Designing a minibinder against a Lentzea DUF3558 protein

How does a binder grip a surface with so few large side chains? This site on a DUF3558 domain-containing protein from Lentzea combined glycine-rich loops with strands bearing a mix of polar and nonpolar residues. Glycine leaves backbone exposed, and burying polar backbone costs energy unless the lost water is replaced by another hydrogen-bond partner.

Target sequence: MRITLLAAAFLLAACTSEPEASPQAPAPQTTVEQPPGKGPNCANANSSVVGKALGLRLQGQQETVDKTVTTCTYVGSGMPVEVRFTTNATAASFAKGKPEKAKAIEGFHDEAYEATAGGAETAQHTVAARKGKTQIEVMSPAGVEPSKKLISDLFGRI

Starting binder, 87 residues: MTKEEFLEIIKEFRKEYKGNEKELLKALEELIKKSDDEDFKYDVAVEYVKVFLRTGGKIKEFPKDIKEFLIKRNPAYESYFKLLEKQ

Computed backbone of the complex, before any changes:
Amino acid sequence: MRITLLAAAFLLAACTSEPEASPQAPAPQTTVEQPPGKGPNCANANSSVVGKALGLRLQGQQETVDKTVTTCTYVGSGMPVEVRFTTNATAASFAKGKPEKAKAIEGFHDEAYEATAGGAETAQHTVAARKGKTQIEVMSPAGVEPSKKLISDLFGRI
Amino acid sequence: MTKEEFLEIIKEFRKEYKGNEKELLKALEELIKKSDDEDFKYDVAVEYVKVFLRTGGKIKEFPKDIKEFLIKRNPAYESYFKLLEKQ
Repeated sequence: MRITLLAAAFLLAACTSEPEASPQAPAPQTTVEQPPGKGPNCANANSSVVGKALGLRLQGQQETVDKTVTTCTYVGSGMPVEVRFTTNATAASFAKGKPEKAKAIEGFHDEAYEATAGGAETAQHTVAARKGKTQIEVMSPAGVEPSKKLISDLFGRI
Repeated sequence: MTKEEFLEIIKEFRKEYKGNEKELLKALEELIKKSDDEDFKYDVAVEYVKVFLRTGGKIKEFPKDIKEFLIKRNPAYESYFKLLEKQ
């Protein structure tokens, strides 16, 4: 059975709720001290720190460690947010992990890129940077600039 | 499809199904299944997740087809759903 654009015709009298209201978090307020010790761990990238930096209301965090890669996953708002730390990163491994359509970010740490995926209202932005042997990737619906600021802050914490 | 066209469709859906979130979910699911525009399908699938969670849907009952499609388009949804399933 074929799917047709007739689905669009079914949409003539579409949504019933109005809200759209994306529940945007307010602009970050005065900085609160950041307690955890050093290291590429999700305590340094807890949902409060990451949510404030990205302007998102995040809940929960899950740390997954696979060798030199630590992945922090957050829920809230219906779209994924992830922060990923990689130790023992090199220029070669960073390049290997870069999406084909990534755009380089000049002058941001040793090397960096941004990439975008998804639809018009559901774009997910990945920003990744390497500083020495540490690579940090942020993937979220937030823009590139908040993600860059978060990455720089995280480099200072770990 | 343009951003404005998508938003208008979702706005009209929300108006039509106001107070009737279960029917909204069914309508969104049908739209996902019948469309052949992959970007549009993804946008609708993300809206489906938002509505499903807003209505208190049990994550264990989340449609597998939509979950798999979301993960295929955006692999980060895999960890996202695993985290929701633990809660």

Binder helices 1 and 3 faced the target loop from Gly118 to Thr122, with helix 3 also reaching target Gly78 and Met79. Helix 5 lay across target Gln62 and the stretch from Thr73 to Pro80. All structures and binding changes here were computed from modelled interfaces, not measured. Each variant was built on, and compared with, the best design so far, called the template. Edits always refer to the binder.

1. Y77E+Y80F was predicted to weaken binding. Both binder tyrosines, on helix 5, had hydrogen-bonded to the backbone of target Gly78 and rested against target Pro80. The variant removed both hydroxyls and swapped one ring for a charge, which may have been too much to lose at once. It had no reliable pose, so its new contacts were unknown.

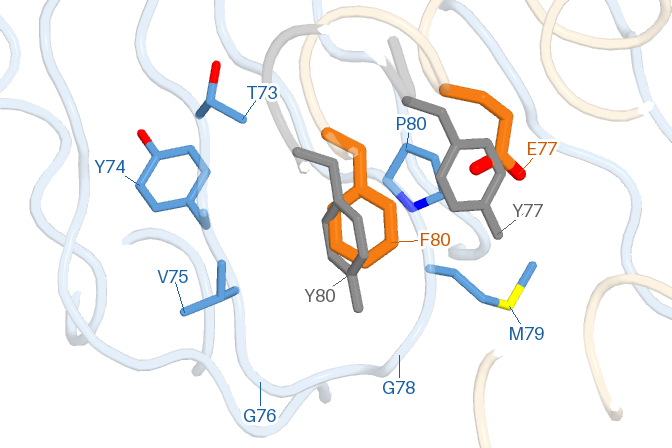
Y77E+Y80F near target Val75, Gly78, Met79 and Pro80, with old side chains gray, new ones orange and target residues blue. The close-ups each come from a single predicted structure, whose polar contacts are dashed; the description keeps to bonds found in a majority of the models.

2. With Y77F+L84E, computed binding went down sharply. Binder Tyr77 lost its hydroxyl, and Leu84, which had covered target Val75 from helix 5, became an acid. A carboxylate is a poor neighbour for valine, but the model could not place this variant with confidence, and neither edit could be blamed alone.

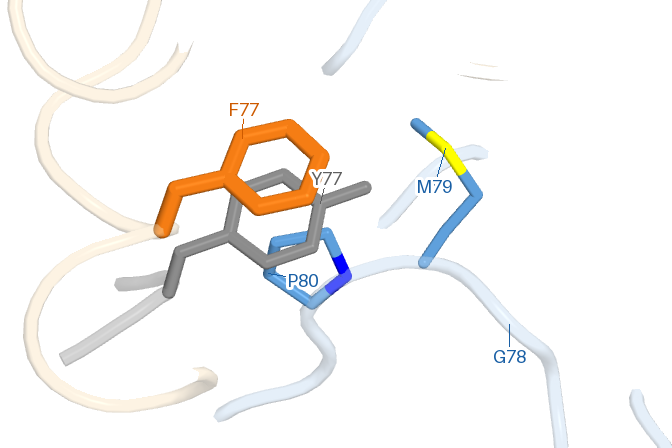
Y77F beside target Gly78, Met79 and Pro80.

3. K15D+Y17F left predicted binding essentially unchanged. Neither helix 1 position touched the target consistently before or after, which probably explained why a charge reversal and a lost hydroxyl mattered so little. The starting design remained the template.

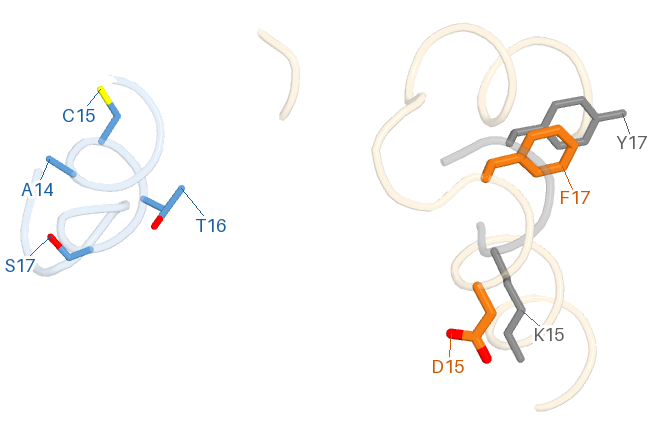
K15D+Y17F, drawn with target Ala14, Cys15, Thr16 and Ser17.

4. A76N+K86L made no real difference to predicted affinity, although the binder shifted. On helix 5, Ala76 had touched target Pro80 and Met139, while asparagine reached only Pro80. Binder position 86 merely grazed target Gln62 as either lysine or leucine. The edits were not kept.

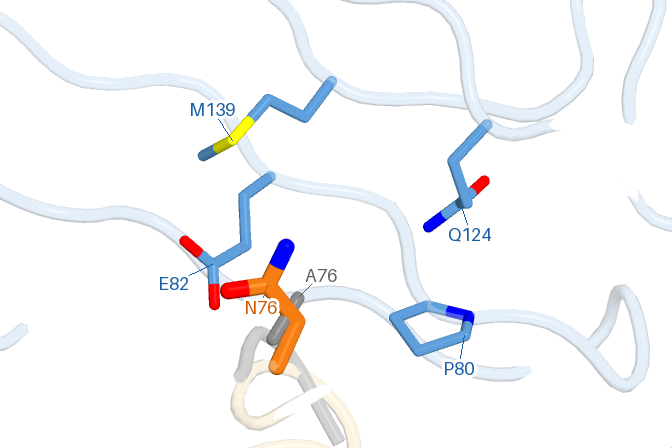
A76N near target Pro80, Glu82, Gln124 and Met139.

5. For D43E+Y77F, predicted affinity was higher. Asp43, on binder helix 3, had hydrogen-bonded to target Thr122. Glutamate kept that bond and added bonds to the backbone of target Gly119, Ala120, Glu121 and Thr122. Its extra methylene plausibly brought the carboxylate within reach of the loop's amide groups. Binder Phe77 gave up the bond to target Gly78 but lay against Met79 and Pro80. The pose shifted too, so credit was uncertain, though the new bonds pointed toward Glu43. This variant became the template.

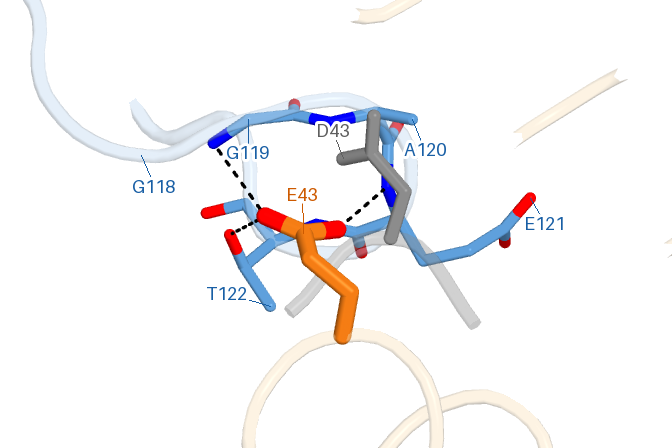
D43E at the target loop from Gly118 to Thr122.

6. Y42M+E43Y was expected to reduce affinity greatly. On helix 3, Tyr42 had leaned on target Thr122 while Glu43 held the loop's backbone. A bulky phenol cannot accept several hydrogen bonds as a carboxylate does, so losing that network was a likely cause. However, methionine arrived at the same time, and no dependable pose emerged.

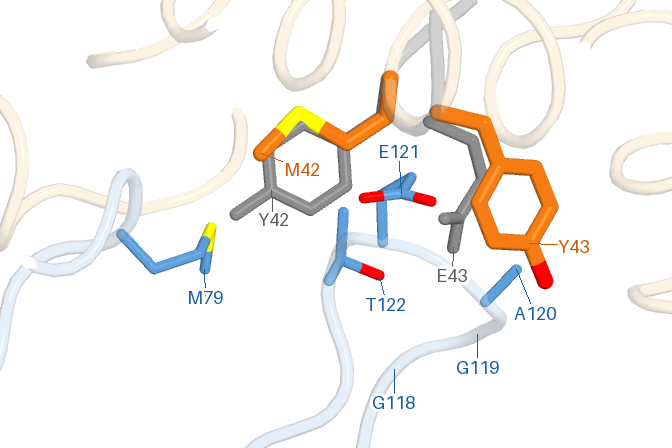
Y42M+E43Y laid onto the template's pose, with target Met79 and Gly118 to Thr122.

7. Predicted binding was improved by S79I+Y80F. On helix 5, Ser79 had touched only target Thr73, whereas the larger, nonpolar isoleucine also reached Gln62. Binder Phe80 kept the tyrosine's contacts with target Val75, Gly78, Met79 and Pro80. In this template Tyr80 no longer hydrogen-bonded to Gly78, so its hydroxyl may have been dispensable. Both edits were carried forward.

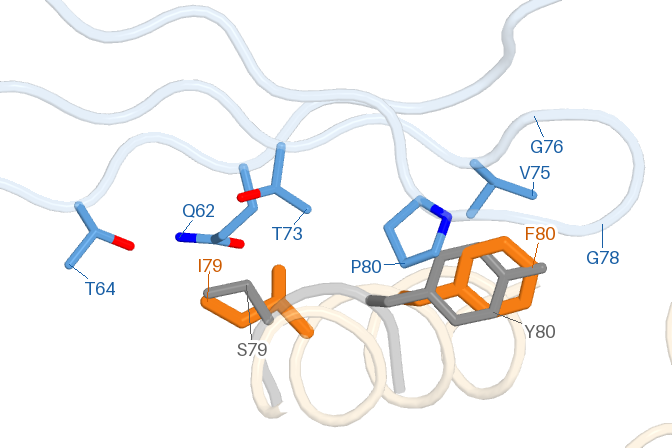
S79I+Y80F among target Gln62, Thr73, Val75, Gly78 and Pro80.

8. F77Y+L83I was predicted to strengthen binding. Restoring the hydroxyl at binder position 77 brought back the hydrogen bond to the backbone of target Gly78. Further along helix 5, Ile83 kept leucine's contacts with target Gly60, Gln61, Gln62, Tyr74 and Val75, and added Thr73, perhaps because its branching suited the strand surface. Either edit could have helped, and both entered the template.

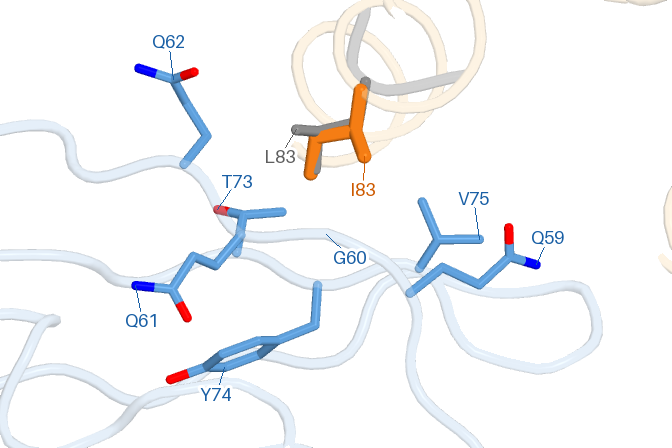
L83I against target Gly60 to Gln62 and Thr73 to Val75.

9. Computed binding went down steeply with L53S+F80L. Leu53, on binder helix 3, had only brushed target Ser77, while Phe80 had spanned target Val75, Gly78, Met79 and Pro80. Leucine may have been too small to replace the ring, or serine may have loosened the binder's own fold. Without a trustworthy pose, both ideas remained guesses.

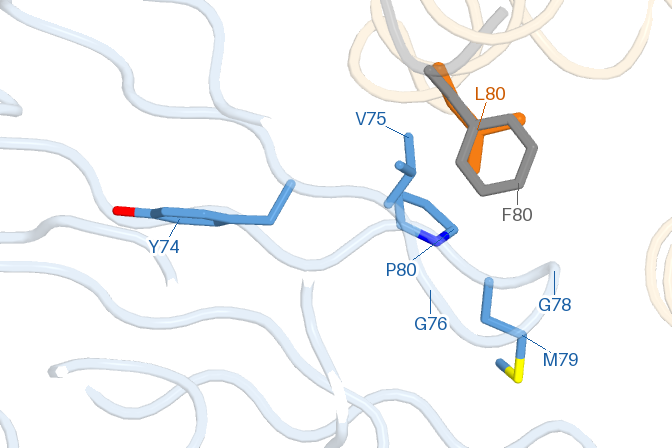
F80L near target Val75, Gly78, Met79 and Pro80.

10. Y77F+I83V gave a much lower predicted affinity, and the binder's placement became uncertain. The edits removed the hydroxyl that bonded to target Gly78 and shortened the side chain lying across target Gly60 to Gln62 and Thr73 to Val75. An earlier template had tolerated Phe77, so the smaller valine, or the two losses together, may have been responsible.

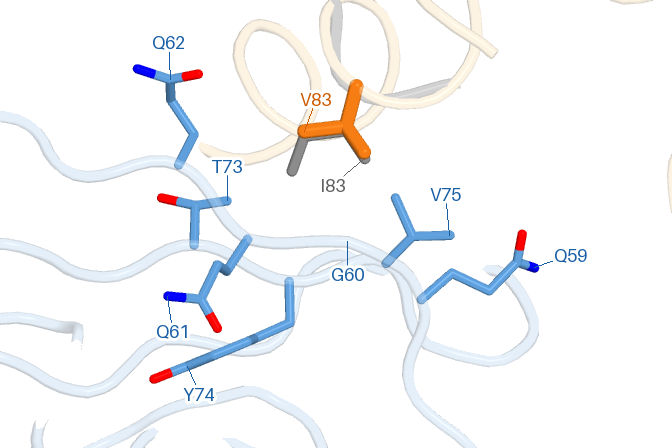
I83V laid onto the template's pose, with target Gln59 to Gln62 and Thr73 to Val75.

11. Predicted binding was reduced with Y42F+V49A. Binder Phe42 lacked the steady contact that tyrosine had made with target Thr122. Also on helix 3, Val49 had sat against target Gly78, which alanine hardly reached. Since glycine has no side chain to fill a gap, the binder probably had to supply that bulk.

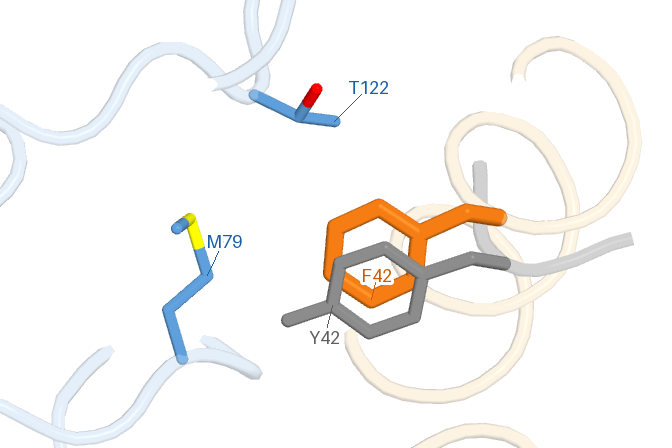
Y42F near target Met79 and Thr122.

12. Y42F+V46A was expected to reduce affinity. This time binder Phe42 still touched target Thr122, so that contact did not strictly need the hydroxyl. Val46 had reached from helix 3 to target Met79, Glu121 and Thr122, bridging two loops, but alanine only skimmed the last two. Binder Tyr77 also lost its packing against target Gly78. Thinner packing was a plausible cause, though a cost from Y42F could not be excluded.

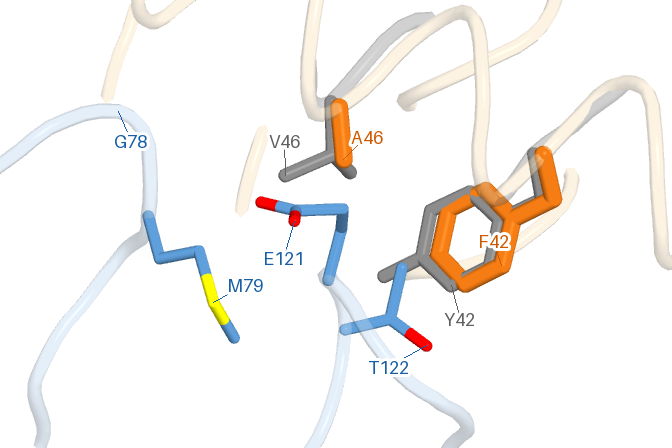
Y42F+V46A near target Gly78, Met79, Glu121 and Thr122.

13. With V46I+F80Y, predicted affinity was far lower. Binder Tyr80 kept the ring contacts and gained a hydrogen bond to the backbone of target Gly78. Ile46 still met target Met79 and Thr122, but not Glu121. Nearby, binder Tyr42 lost target Thr122, and Glu43 lost its bonds to the backbone of target Glu121 and Thr122. The larger isoleucine may have nudged that loop away, although the edits were not tested separately. One added hydrogen bond did not make up for the losses.

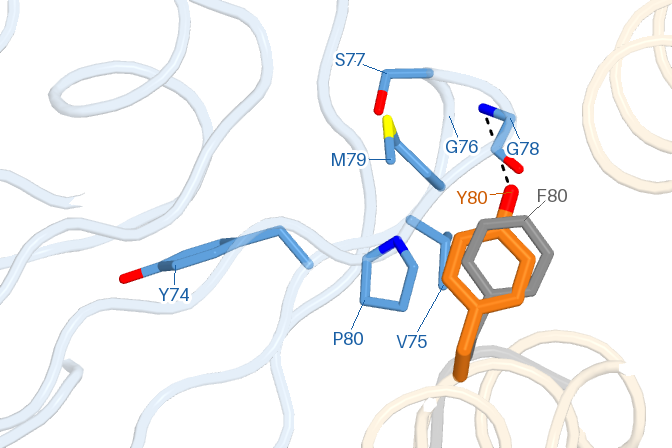
F80Y beside target Val75, Gly78, Met79 and Pro80.

14. A76N+Y77F was predicted to weaken binding severely, and yielded no credible pose. Binder Ala76 had touched target Pro80, and Tyr77 had bonded to target Gly78. Each edit had been tolerated in another setting, in variants 4 and 5. Together they may have unsettled this end of helix 5 by placing a polar group beside the proline while removing a hydrogen bond.

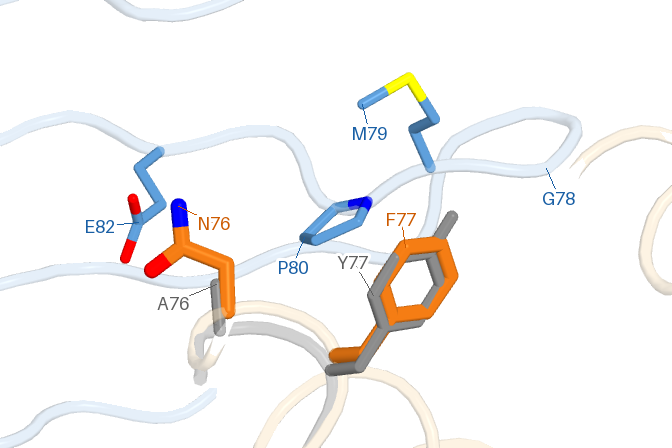
A76N+Y77F laid onto the template's pose, with target Gly78, Met79, Pro80 and Glu82.

15. For R14A+Y42L, computed binding went down. Arg14, on binder helix 1, had formed a salt bridge with target Glu121, and alanine made no lasting contact. Binder Leu42 still touched target Thr122, but the pose shifted and binder Phe6 lost target Ala120 and Glu121. Removing the charge partner was a reasonable explanation, with the lost ring a possible contributor.

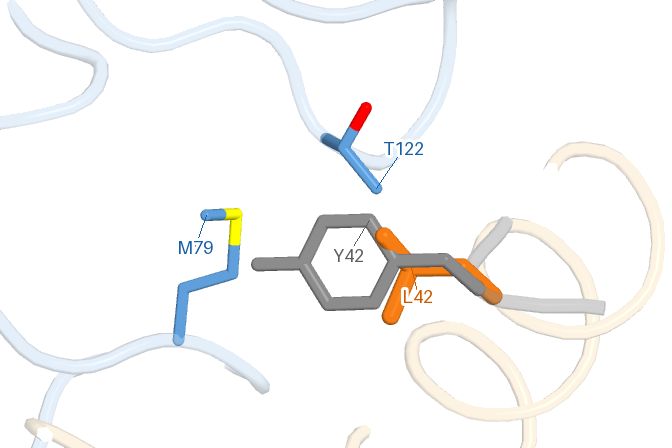
Y42L near target Met79 and Thr122.

The best design was variant 8, which carried D43E+S79I+Y80F+L83I relative to the start, with Tyr77 restored. Its predicted binding was far stronger than the starting design's, and its interface was modelled with confidence.

Final binder: MTKEEFLEIIKEFRKEYKGNEKELLKALEELIKKSDDEDFKYEVAVEYVKVFLRTGGKIKEFPKDIKEFLIKRNPAYEIFFKILEKQ

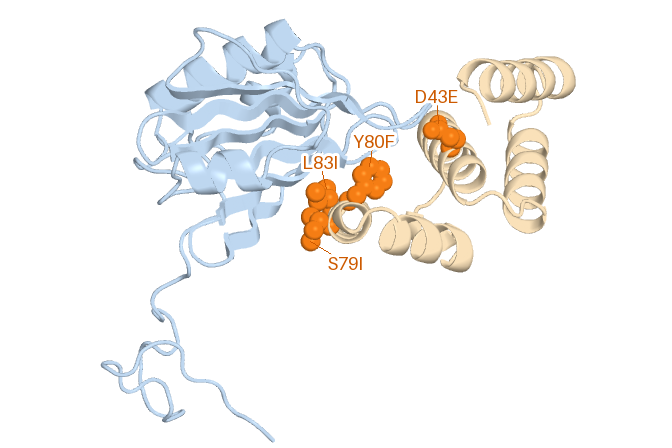
The final complex, with the target pale blue, the binder pale orange and side chains that differ from the start shown as orange spheres.

The predictions favored a binder that paired exposed backbone with polar groups and packed closely around it. At the target's Gly119 to Thr122 loop, that meant glutamate at binder position 43, flanked by Tyr42 and a medium-sized Val46, with binder Arg14 and Lys50 balancing target Glu121. At target Gly78, they favored the hydroxyl of binder Tyr77 and the bulk of Val49. Along helix 5, they favored nonpolar side chains: Phe80 over target Val75 and Pro80, Ile79 and Ile83 over target Gln62 and Thr73, and Leu84 against target Val75.

Changes to avoid, on the same predictions, included shrinking binder positions 46, 49, 80 or 83, enlarging 46, replacing Tyr42 or Arg14, putting a ring at 43, and placing acids at 77 or 84. Tyr80 was also disfavored once the other gains were in place. Because every variant carried two edits, these preferences rested on pairs rather than on single substitutions.